# An antibody Fv against a Costars domain protein

The binder covers a mostly helical surface of a Costars domain-containing protein from Rhabditida. In the starting design, VH lies across glutamates and nonpolar side chains on two helices, while VL meets a neighbouring patch containing a tyrosine and a phenylalanine. All structures and binding effects here are computed, not measured.

Target sequence: MTIVSPMWIPKIAPCFPKHIEREMVQVCEVIVEYGRVSKRTGQVAIQFGELFRVYQFISDKVVGMLLRARKHKMVDFEGEMLFQRRDEEVVITLLWTPEQIAAALAK

Starting design: VH: DVQLKQSGSSLVQPSQSLSVTCTVSGFSLTGYRIHWVRQSPGKGLEWLGVIGLFIGSLYNAAFISRLSITKDNSKSQVFFKMNSLQARDTAIYYCARQRRTQEGRPALAYWGQGTSVTVSS VL: DIQVTQTPSSLSASLGGKVTITCKTSQDVFKYFAWYQHKPGKGPRLLIHYASTLQPGIPSRFSGSGSGRDYSFSISNLEPEDIATYYCLQSIMVFTFGGGTKLEIK

Predicted starting complex, target first:
């Protein structure tokens, strides 16, 4: 069997609160790792095109996860939908700090 | 002000385990991935694995069966454990912080001092 | 896993000269690519990240280029302190180092 090596394969799967799904947290982790920190706000941001290119090594469902993460106010971006070629320069902003995400997961 | 300090050198007998602790300062482990890399005389630099922010660890496929990377965010410590060492595992083992935003795209810019590990055969 | 092939495995060059090292990847890594210098007794030193961006404090005689699956690294005006082993690194998914290039200066 060929094992795909996604961004993470935990030996013990984390237990997430009901309203926070693993896939949303994974998108947030990739944003933290590949994005840029604003000097003014401390928030992490990344252009959609760059996020999509990196995320294809994890799954093909990043747009769905971004829309769900926005609904839960974990990220923000302009527009009702994101399309690969049209929206490459749209900025995805992480609304929670890495510390806030970690604290929410610890509860 | 970013520092990664590793536990000291080890002499290990064949088939025994290696444990190295990487203690970090100047940043929070909740914000940065920590990688493990070794340098051996025969193979140069080898990437071993990484512990992520929230989701867990990823490992080099060649080492996944005998490697465990864990952390304690509150103690600012990352724990590296490798089982079943043999002579070919003699190397200097490093923890390294992934470079992030304002400093450019992902790369390993901040390194621990290294932990020299010798395995007698 | 992404394979990384680094060539040559060793080089010998004159002071003041120029050398070029190449790495090829088994798939497109979208410039998530870095170059390191490694000297005995010291930890690895990041020279270049994102294929061509010079790390702060690194002399401009070091340069990098490439995209897709093909990446190059050059040192011009070689100096004695450039004696080292050089490694490339792909950093898009899991990380993979190239096999290294030992540089000697005659």
């Amino acid at each position: 069997m060929t094992i795909v090596s996604p961004m993470w394969i935990p030996k013990i799967a984390p237990c997430f609160p009901k309203h926070i799904e693993r896939e949303m947290v994974q998108v947030c982790e990739v944003i933290v790792e590949y994005g840029r920190v604003s000097k003014r706000t401390g928030q992490v941001a990344i252009q959609f095109g760059e996020l999509f290119r990196v995320y294809q090594f994890i799954s093909d469902k990043v747009v769905g996860m971004l829309l769900r993460a926005r609904k839960h106010k974990m990220v923000d971006f302009e527009g009702e939908m994101l399309f690969q070629r049209r929206d490459e320069e749209v900025v995805i902003t992480l609304l929670w700090t890495p510390e806030q995400i970690a604290a929410a997961l610890a509860k | 002000d970013v520092q990664l300090k590793q536990s000291g050198s080890s002499l290990v007998q064949p088939s025994q385990s290696l444990s190295v602790t990487c203690t970090v300062s100047g940043f929070s482990l909740t914000g940065y991935r920590i990688h493990w890399v070794r340098q051996s005389p025969g193979k140069g630099l080898e990437w071993l694995g990484v512990i992520g922010l929230f989701i867990g660890s990823l490992y080099n496929a060649a080492f996944i069966s005998r490697l465990s990377i864990t952390k304690d965010n509150s103690k600012s410590q990352v724990f590296f454990k490798m089982n079943s060492l043999q002579a070919r595992d003699t190397a200097i083992y490093y923890c390294a912080r992934q470079r992030r935003t304002q400093e450019g795209r992902p790369a390993l810019a901040y390194w621990g001092q290294g932990t020299s590990v010798t395995v007698s055969s | 896993d992404i394979q990384v092939t680094q060539t040559p495995s060793s080089l010998s060059a004159s002071l003041g000269g120029k050398v070029t090292i190449t790495c090829k990847t088994s798939q497109d890594v979208f410039k998530y690519f870095a170059w390191y210098q490694h000297k005995p007794g010291k930890g690895p030193r990041l020279l270049i990240h994102y294929a061509s961006t010079l790390q702060p404090g690194i002399p401009s005689r070091f340069s990098g280029s490439g995209s897709g699956r093909d990446y190059s690294f050059s040192i011009s005006n070689l100096e004695p302190e450039d004696i080292a082993t050089y490694y490339c690194l792909q950093s898009i998914m899991v990380f993979t180092f190239g096999g290294g290039t030992k540089l000697e200066i005659k």

Numbering is sequential along each chain. Binder residues carry VH or VL, and unprefixed residues belong to the target. Each candidate is built on the working design, the best so far, and compared with it.

## VH L53Q and VL D28A

VH L53Q with VL D28A likely makes a looser binder. In CDR-H2, VH L53 packs against E29 and V32 and makes a backbone hydrogen bond to E29. The polar glutamine gives these up for L105, and the pose shifts, drawing VH F54 away from P98 and I101. In CDR-L1, VL 28 only trades a faint contact with F57 for one with R53. Both edits are dropped.

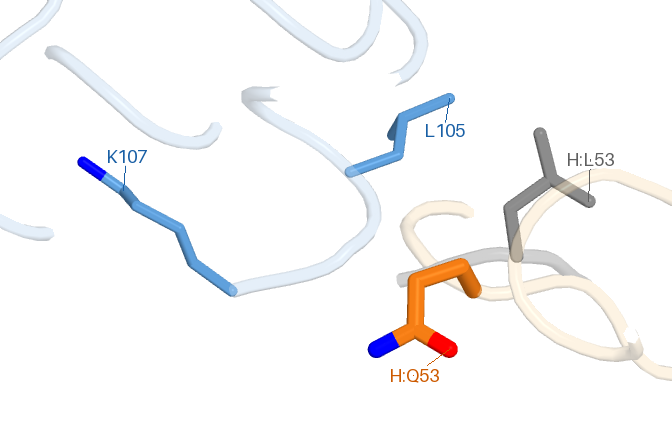
VH L53Q near target L105 and K107, with the old side chain gray, the new one orange and target residues blue. In every panel, a dashed line is a polar contact in that particular model; the text follows the consensus of the predictions, so the two can differ.

## VH R33Y/I55F/P106F and VL V94S

Carrying VH R33Y/I55F/P106F and VL V94S, the binder is predicted to interact far more weakly. It adopts a different pose. In CDR-H1, VH Y33 replaces a salt bridge to E33 with a hydrogen bond to its backbone. VH F55 loses the isoleucine's hold on V25, Q26 and E29, and VH F106 in CDR-H3 leaves Y34 for V32 and V37. VL 94 makes no steady contact either way. The set is discarded.

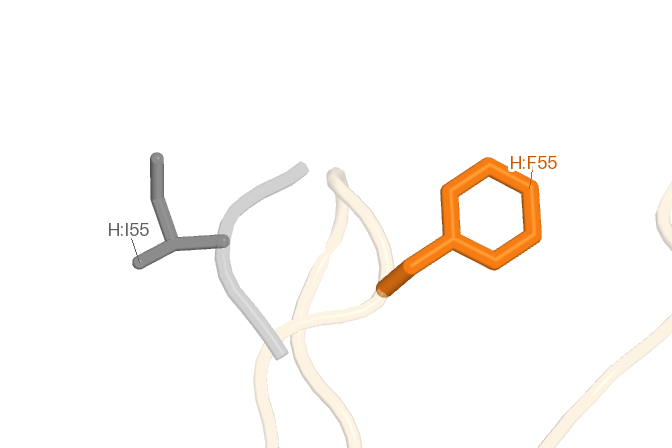
VH I55F, with no target residue close enough to be drawn.

## VH L53M

VH L53M is likely beneficial for binding. Methionine keeps the leucine's backbone hydrogen bond to E29 and its packing against E29 and V32, while VH R100 loses touch with V32. A flexible nonpolar chain may fit this helix face more comfortably, but the contacts do not explain the gain. VH M53 enters the working design.

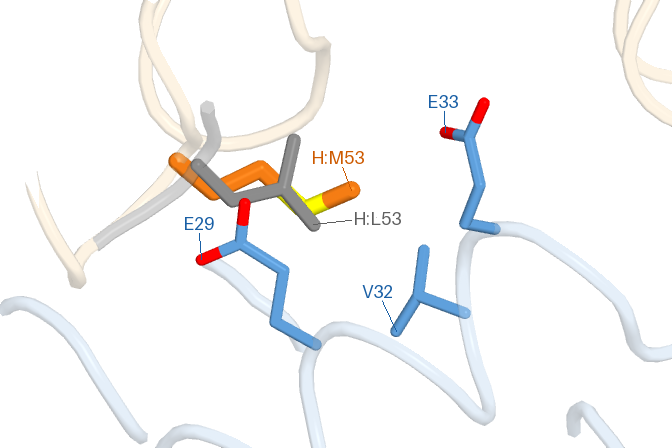
VH L53M beside target E29, V32 and E33.

## VH R33N/G52N/I55N and VL I92M

Summary for VH R33N/G52N/I55N with VL I92M: a large predicted setback. No reliable pose emerges, so the new contacts are unknown. The edits remove the VH R33 salt bridge, now made with E29, and put polar asparagine where VH I55 covers V25. They also enlarge VH G52 beside E29 and replace VL I92, which rests on V54 and F57 from CDR-L3. None is kept, and none can be blamed alone.

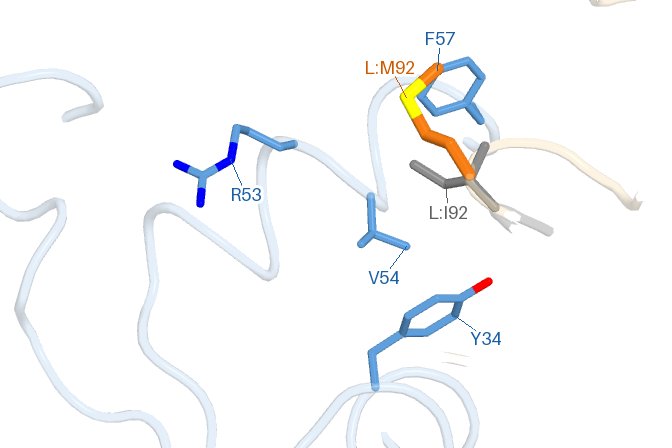
VL I92M laid onto the earlier pose, near target Y34, R53, V54 and F57.

## VH G31P/R33N and VL Y32K/I92T

VH G31P/R33N with VL Y32K/I92T is predicted to weaken binding greatly. Again the complex cannot be placed with confidence. The VH R33 charge is lost, and rigid proline replaces a CDR-H1 glycine that skims V32 and P98. In CDR-L1, VL Y32 had packed against Y34 and V54 and hydrogen-bonded to E50, a dual role lysine may fill poorly. VL T92 offers less nonpolar surface than isoleucine. The working design stands.

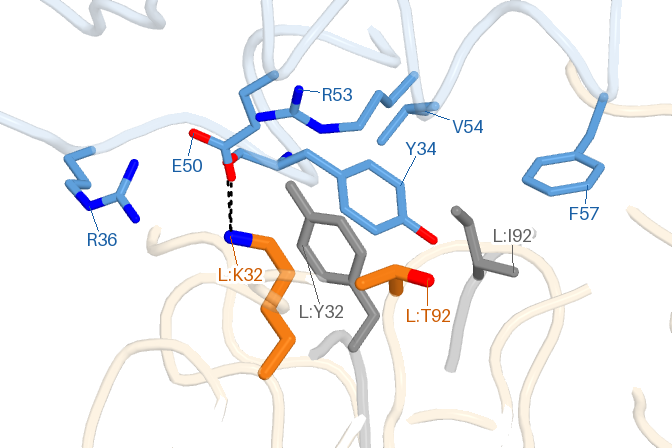
VL Y32K/I92T near target Y34, E50, V54 and F57.

## VH S28T/F54R/G56L/G104S

Note on VH S28T/F54R/G56L/G104S: predicted binding falls sharply. VH F54 sits among V25, E29, P98, I101, A102 and L105, a largely nonpolar cluster poorly suited to a charge. Arginine retains only L105 and the backbone bond to E29. VH L56 reaches I58, but the pose shifts and the VH R33 salt bridge to E29 breaks. VH 28 loses a faint contact with E99, and VH 104 no longer brushes the stretch from E33 to R36. The edits are set aside.

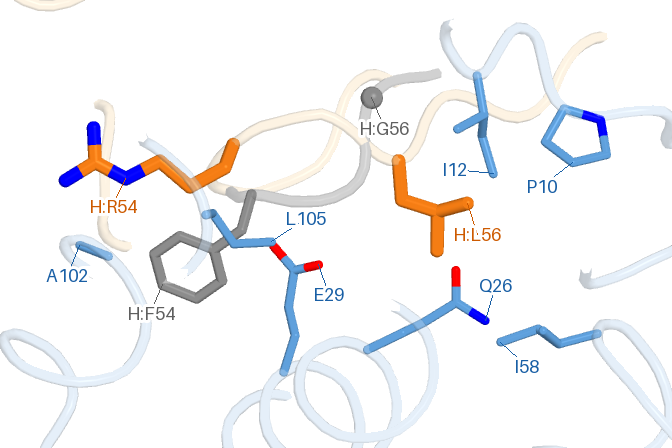
VH F54R/G56L with target Q26, E29, I58, A102 and L105.

## VH R105Y and VL M93D

VH R105Y with VL M93D likely makes a much looser binder. Tyrosine removes a potentially repulsive approach of VH R105 to R36, but also its salt bridge to E50, and meets P98 in a shifted pose. In CDR-L3, VL M93 had packed against Y34 and I58, with a backbone bond to Y34. Aspartate, a poor match for that hydrophobic surface, ends up against K39. Neither edit is retained.

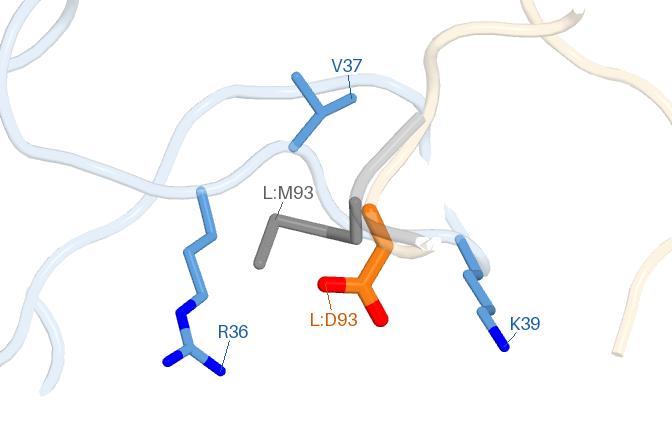
VL M93D near target R36, V37 and K39.

## VH T101L

With VH T101L, the modelled interaction is far weaker. This CDR-H3 threonine has no steady target contact, whereas leucine packs against V37 and V44. The pose shifts, bringing VH R105 against the like-charged R36. The new packing may come at the expense of the overall fit, though the contacts leave the size of the loss unexplained. Threonine stays.

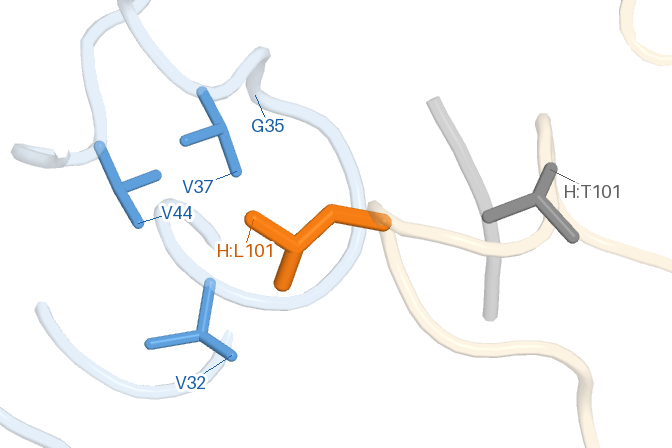
VH T101L with target V32, G35, V37 and V44.

## VH G52P/F54V

VH G52P/F54V is likely detrimental to binding. Proline grazes E29 as glycine did. Valine keeps the backbone bond to E29 but packs only against L105, so nonpolar character without the ring's reach seems insufficient. As the pose shifts, VH M53 loses V32 and VH I55 loses V25, despite new hydrogen bonds from VH T101 and VL Y50. The pair is dropped.

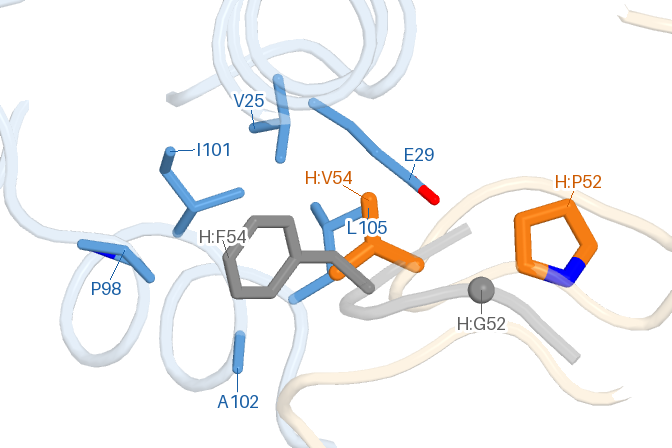
VH G52P/F54V facing target V25, E29, P98, I101, A102 and L105.

## VH S57A and VL M93I

Summary for VH S57A with VL M93I: a predicted improvement. VL I93 preserves the contacts with Y34 and I58, including the backbone bond, and adds V54 and F57. Its branched side chain plausibly fills this hydrophobic patch better. In CDR-H2, VH 57 goes from no steady contact to brushing W8. The effects are not separated, and both edits join the working design.

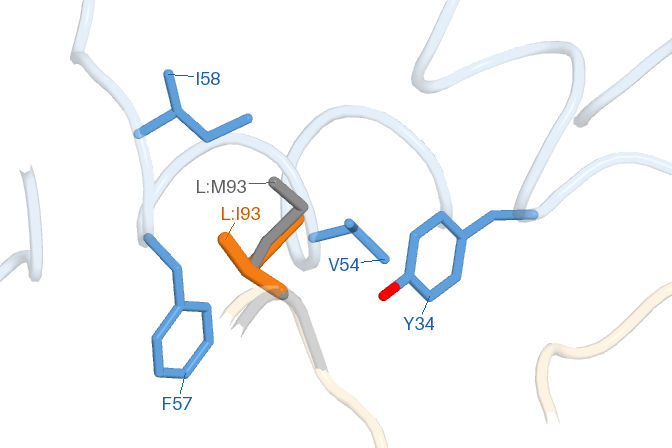
VL M93I against target Y34, V54, F57 and I58.

## VH T30I/G52K and VL S91F/V94I

VH T30I/G52K with VL S91F/V94I is predicted to strengthen binding. In CDR-H1, VH 30 exchanges A102 for packing against P98 and E99. VH K52 lies against E29, where a positive charge should be welcome, although it forms no salt bridge. In CDR-L3, VL F91 keeps the backbone bond to Y34, and VL 94 still has no steady contact.

Nearby, VH R33 gains a salt bridge to E33, VH I55 trades Q26 for L105, and VH F54 loses its backbone bond to E29. The edits share the credit and are all carried forward.

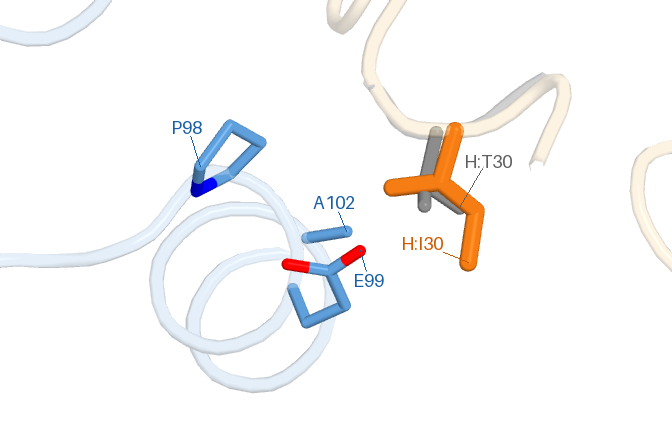
VH T30I beside target P98, E99 and A102.

## VH Q102D

Note on VH Q102D: predicted binding goes down. This CDR-H3 glutamine only skims R36, V37 and K39. Aspartate packs against V37 without forming a salt bridge to either basic neighbour, while VH M53 loses packing with E33 and VL Y32 with E50. An unpaired charge beside a valine may be costly. Glutamine stays.

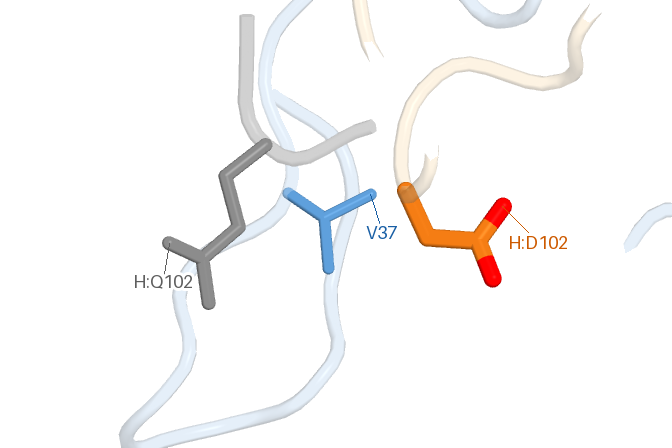
VH Q102D beside target V37.

## VH G31K/F54A and VL Y32E/I93V

VH G31K/F54A with VL Y32E/I93V likely loosens binding greatly. No dependable pose is found. Judging from the old contacts, VH A54 would leave the nonpolar cluster unfilled, and VL E32 would put a negative charge near E50. VL V93 trims a well-packed side chain, and VH K31 adds bulk near V32 and P98. All are discarded.

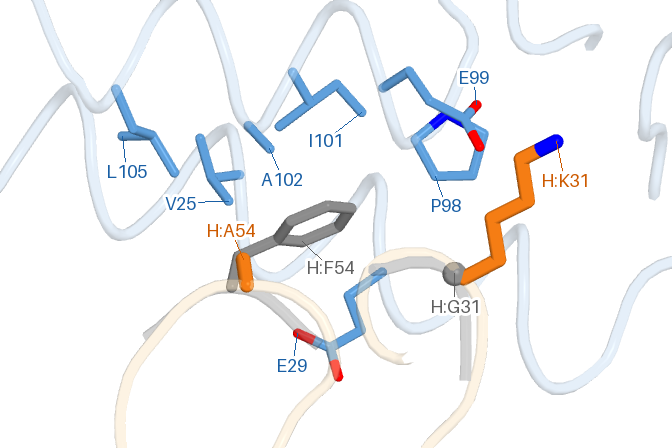
VH G31K/F54A laid onto the earlier pose, near target V25, E29, P98, E99, I101, A102 and L105.

## VH F54R and VL Y32F

Carrying VH F54R and VL Y32F, the binder is expected to interact far more weakly. Its placement is again uncertain. Arginine replaces the ring that spans V25 to L105 across the cluster, and VL F32 lacks the hydroxyl that bonds to E50. Either change could matter, so the hydroxyl's own value remains unknown. The working design is unchanged.

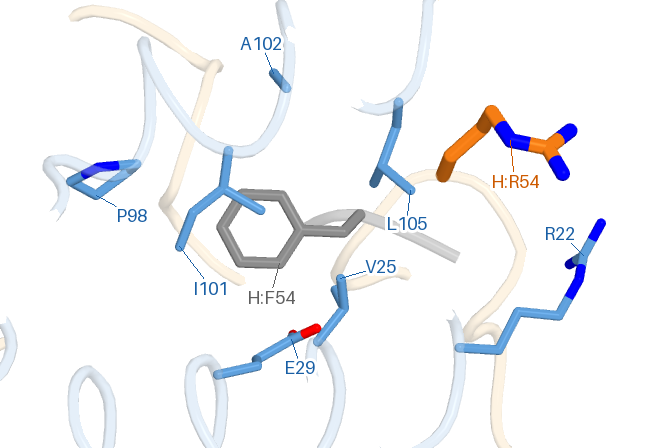
VH F54R laid onto the earlier pose, among target V25, E29, P98, I101, A102 and L105.

## VL I92F

VL I92F is likely unfavorable for binding. Phenylalanine keeps V54 and F57, and adds R53 and a backbone bond to Y34. However, VL F30 and framework residue VL I2 lose F57, and VH P106 loses Y34. The larger ring seems to gain contacts at its neighbours' expense. Isoleucine stays.

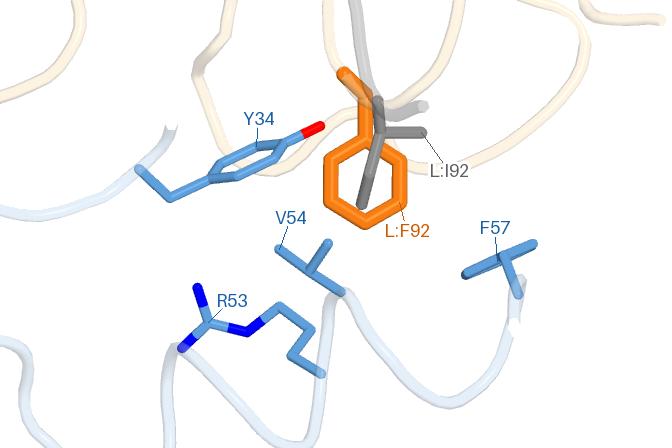
VL I92F with target Y34, R53, V54 and F57.

## VH I55R/P106G and VL I92L/F95S

Summary for VH I55R/P106G with VL I92L/F95S: a major predicted setback. VH R55 gives up V25 and L105 and lies against the like-charged R22. VH G106 loses the proline's packing with Y34, and VL S95 loses a faint CDR-L3 contact there. VL L92 keeps F57 and gains a backbone bond to Y34, but loses V54. VH R105 also switches its salt bridge from E50 to E33. The set is dropped.

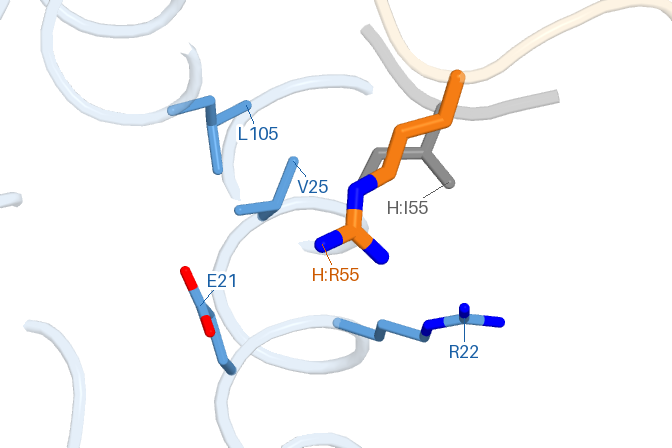
VH I55R near target E21, R22, V25 and L105.

## VL I92V

VL I92V is predicted to weaken binding. Valine touches V54 and F57 just as isoleucine does, so the contacts do not explain the loss. Being one carbon shorter, it may fill the space less completely. The edit is not kept.

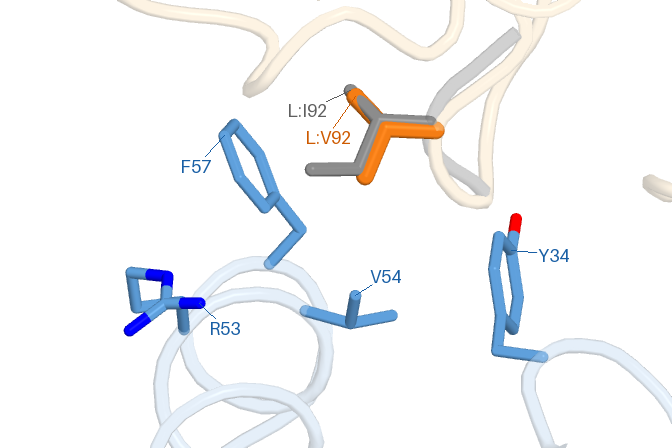
VL I92V with target Y34, R53, V54 and F57.

## The final design

The best design carries VH T30I/G52K/L53M/S57A and VL S91F/M93I/V94I. It is predicted to bind far better than the start, with a confidently modelled interface.

Final design: VH: DVQLKQSGSSLVQPSQSLSVTCTVSGFSLIGYRIHWVRQSPGKGLEWLGVIKMFIGALYNAAFISRLSITKDNSKSQVFFKMNSLQARDTAIYYCARQRRTQEGRPALAYWGQGTSVTVSS VL: DIQVTQTPSSLSASLGGKVTITCKTSQDVFKYFAWYQHKPGKGPRLLIHYASTLQPGIPSRFSGSGSGRDYSFSISNLEPEDIATYYCLQFIIIFTFGGGTKLEIK

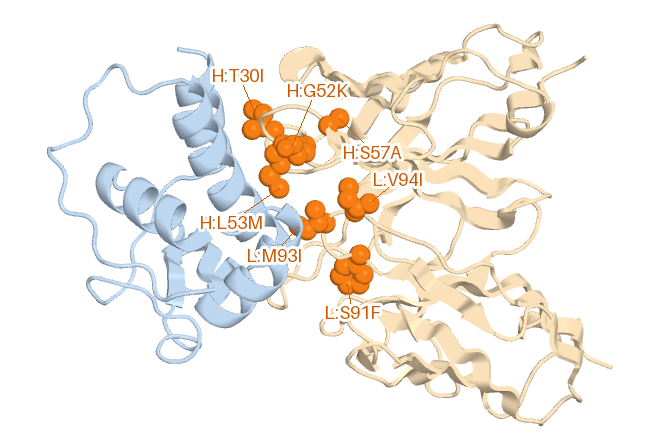
The final complex, with the target pale blue, the binder pale orange and side chains that differ from the start as orange spheres.

## What this target wants

The predictions favor nonpolar coverage of two patches. On the VH side, F54 fills the cluster around V25, P98, I101, A102 and L105, supported by VH I55 and VH I30. Methionine outperforms leucine at VH 53, against E29 and V32. On the VL side, Y34, V54, F57 and I58 are covered by isoleucines at VL 92 and 93, flanked by aromatic VL F30 and VL Y32. At VL 92, both a larger and a smaller side chain fare worse.

The favored design also meets the target's glutamates with complementary groups: VH R33 pairs with E29 and E33, while VH R105 and the VL Y32 hydroxyl engage E50. These positions, like VH 54 and 55, were changed only alongside others, so their individual importance is inferred.

The predictions argue against shrinking VH 54, putting charges at VH 54, VH 55 or VL 93, and removing the paired arginines. They also disfavor leucine at VH 101 and aspartate at VH 102. A new contact appears to be worth little if it disturbs the pose or displaces its neighbours.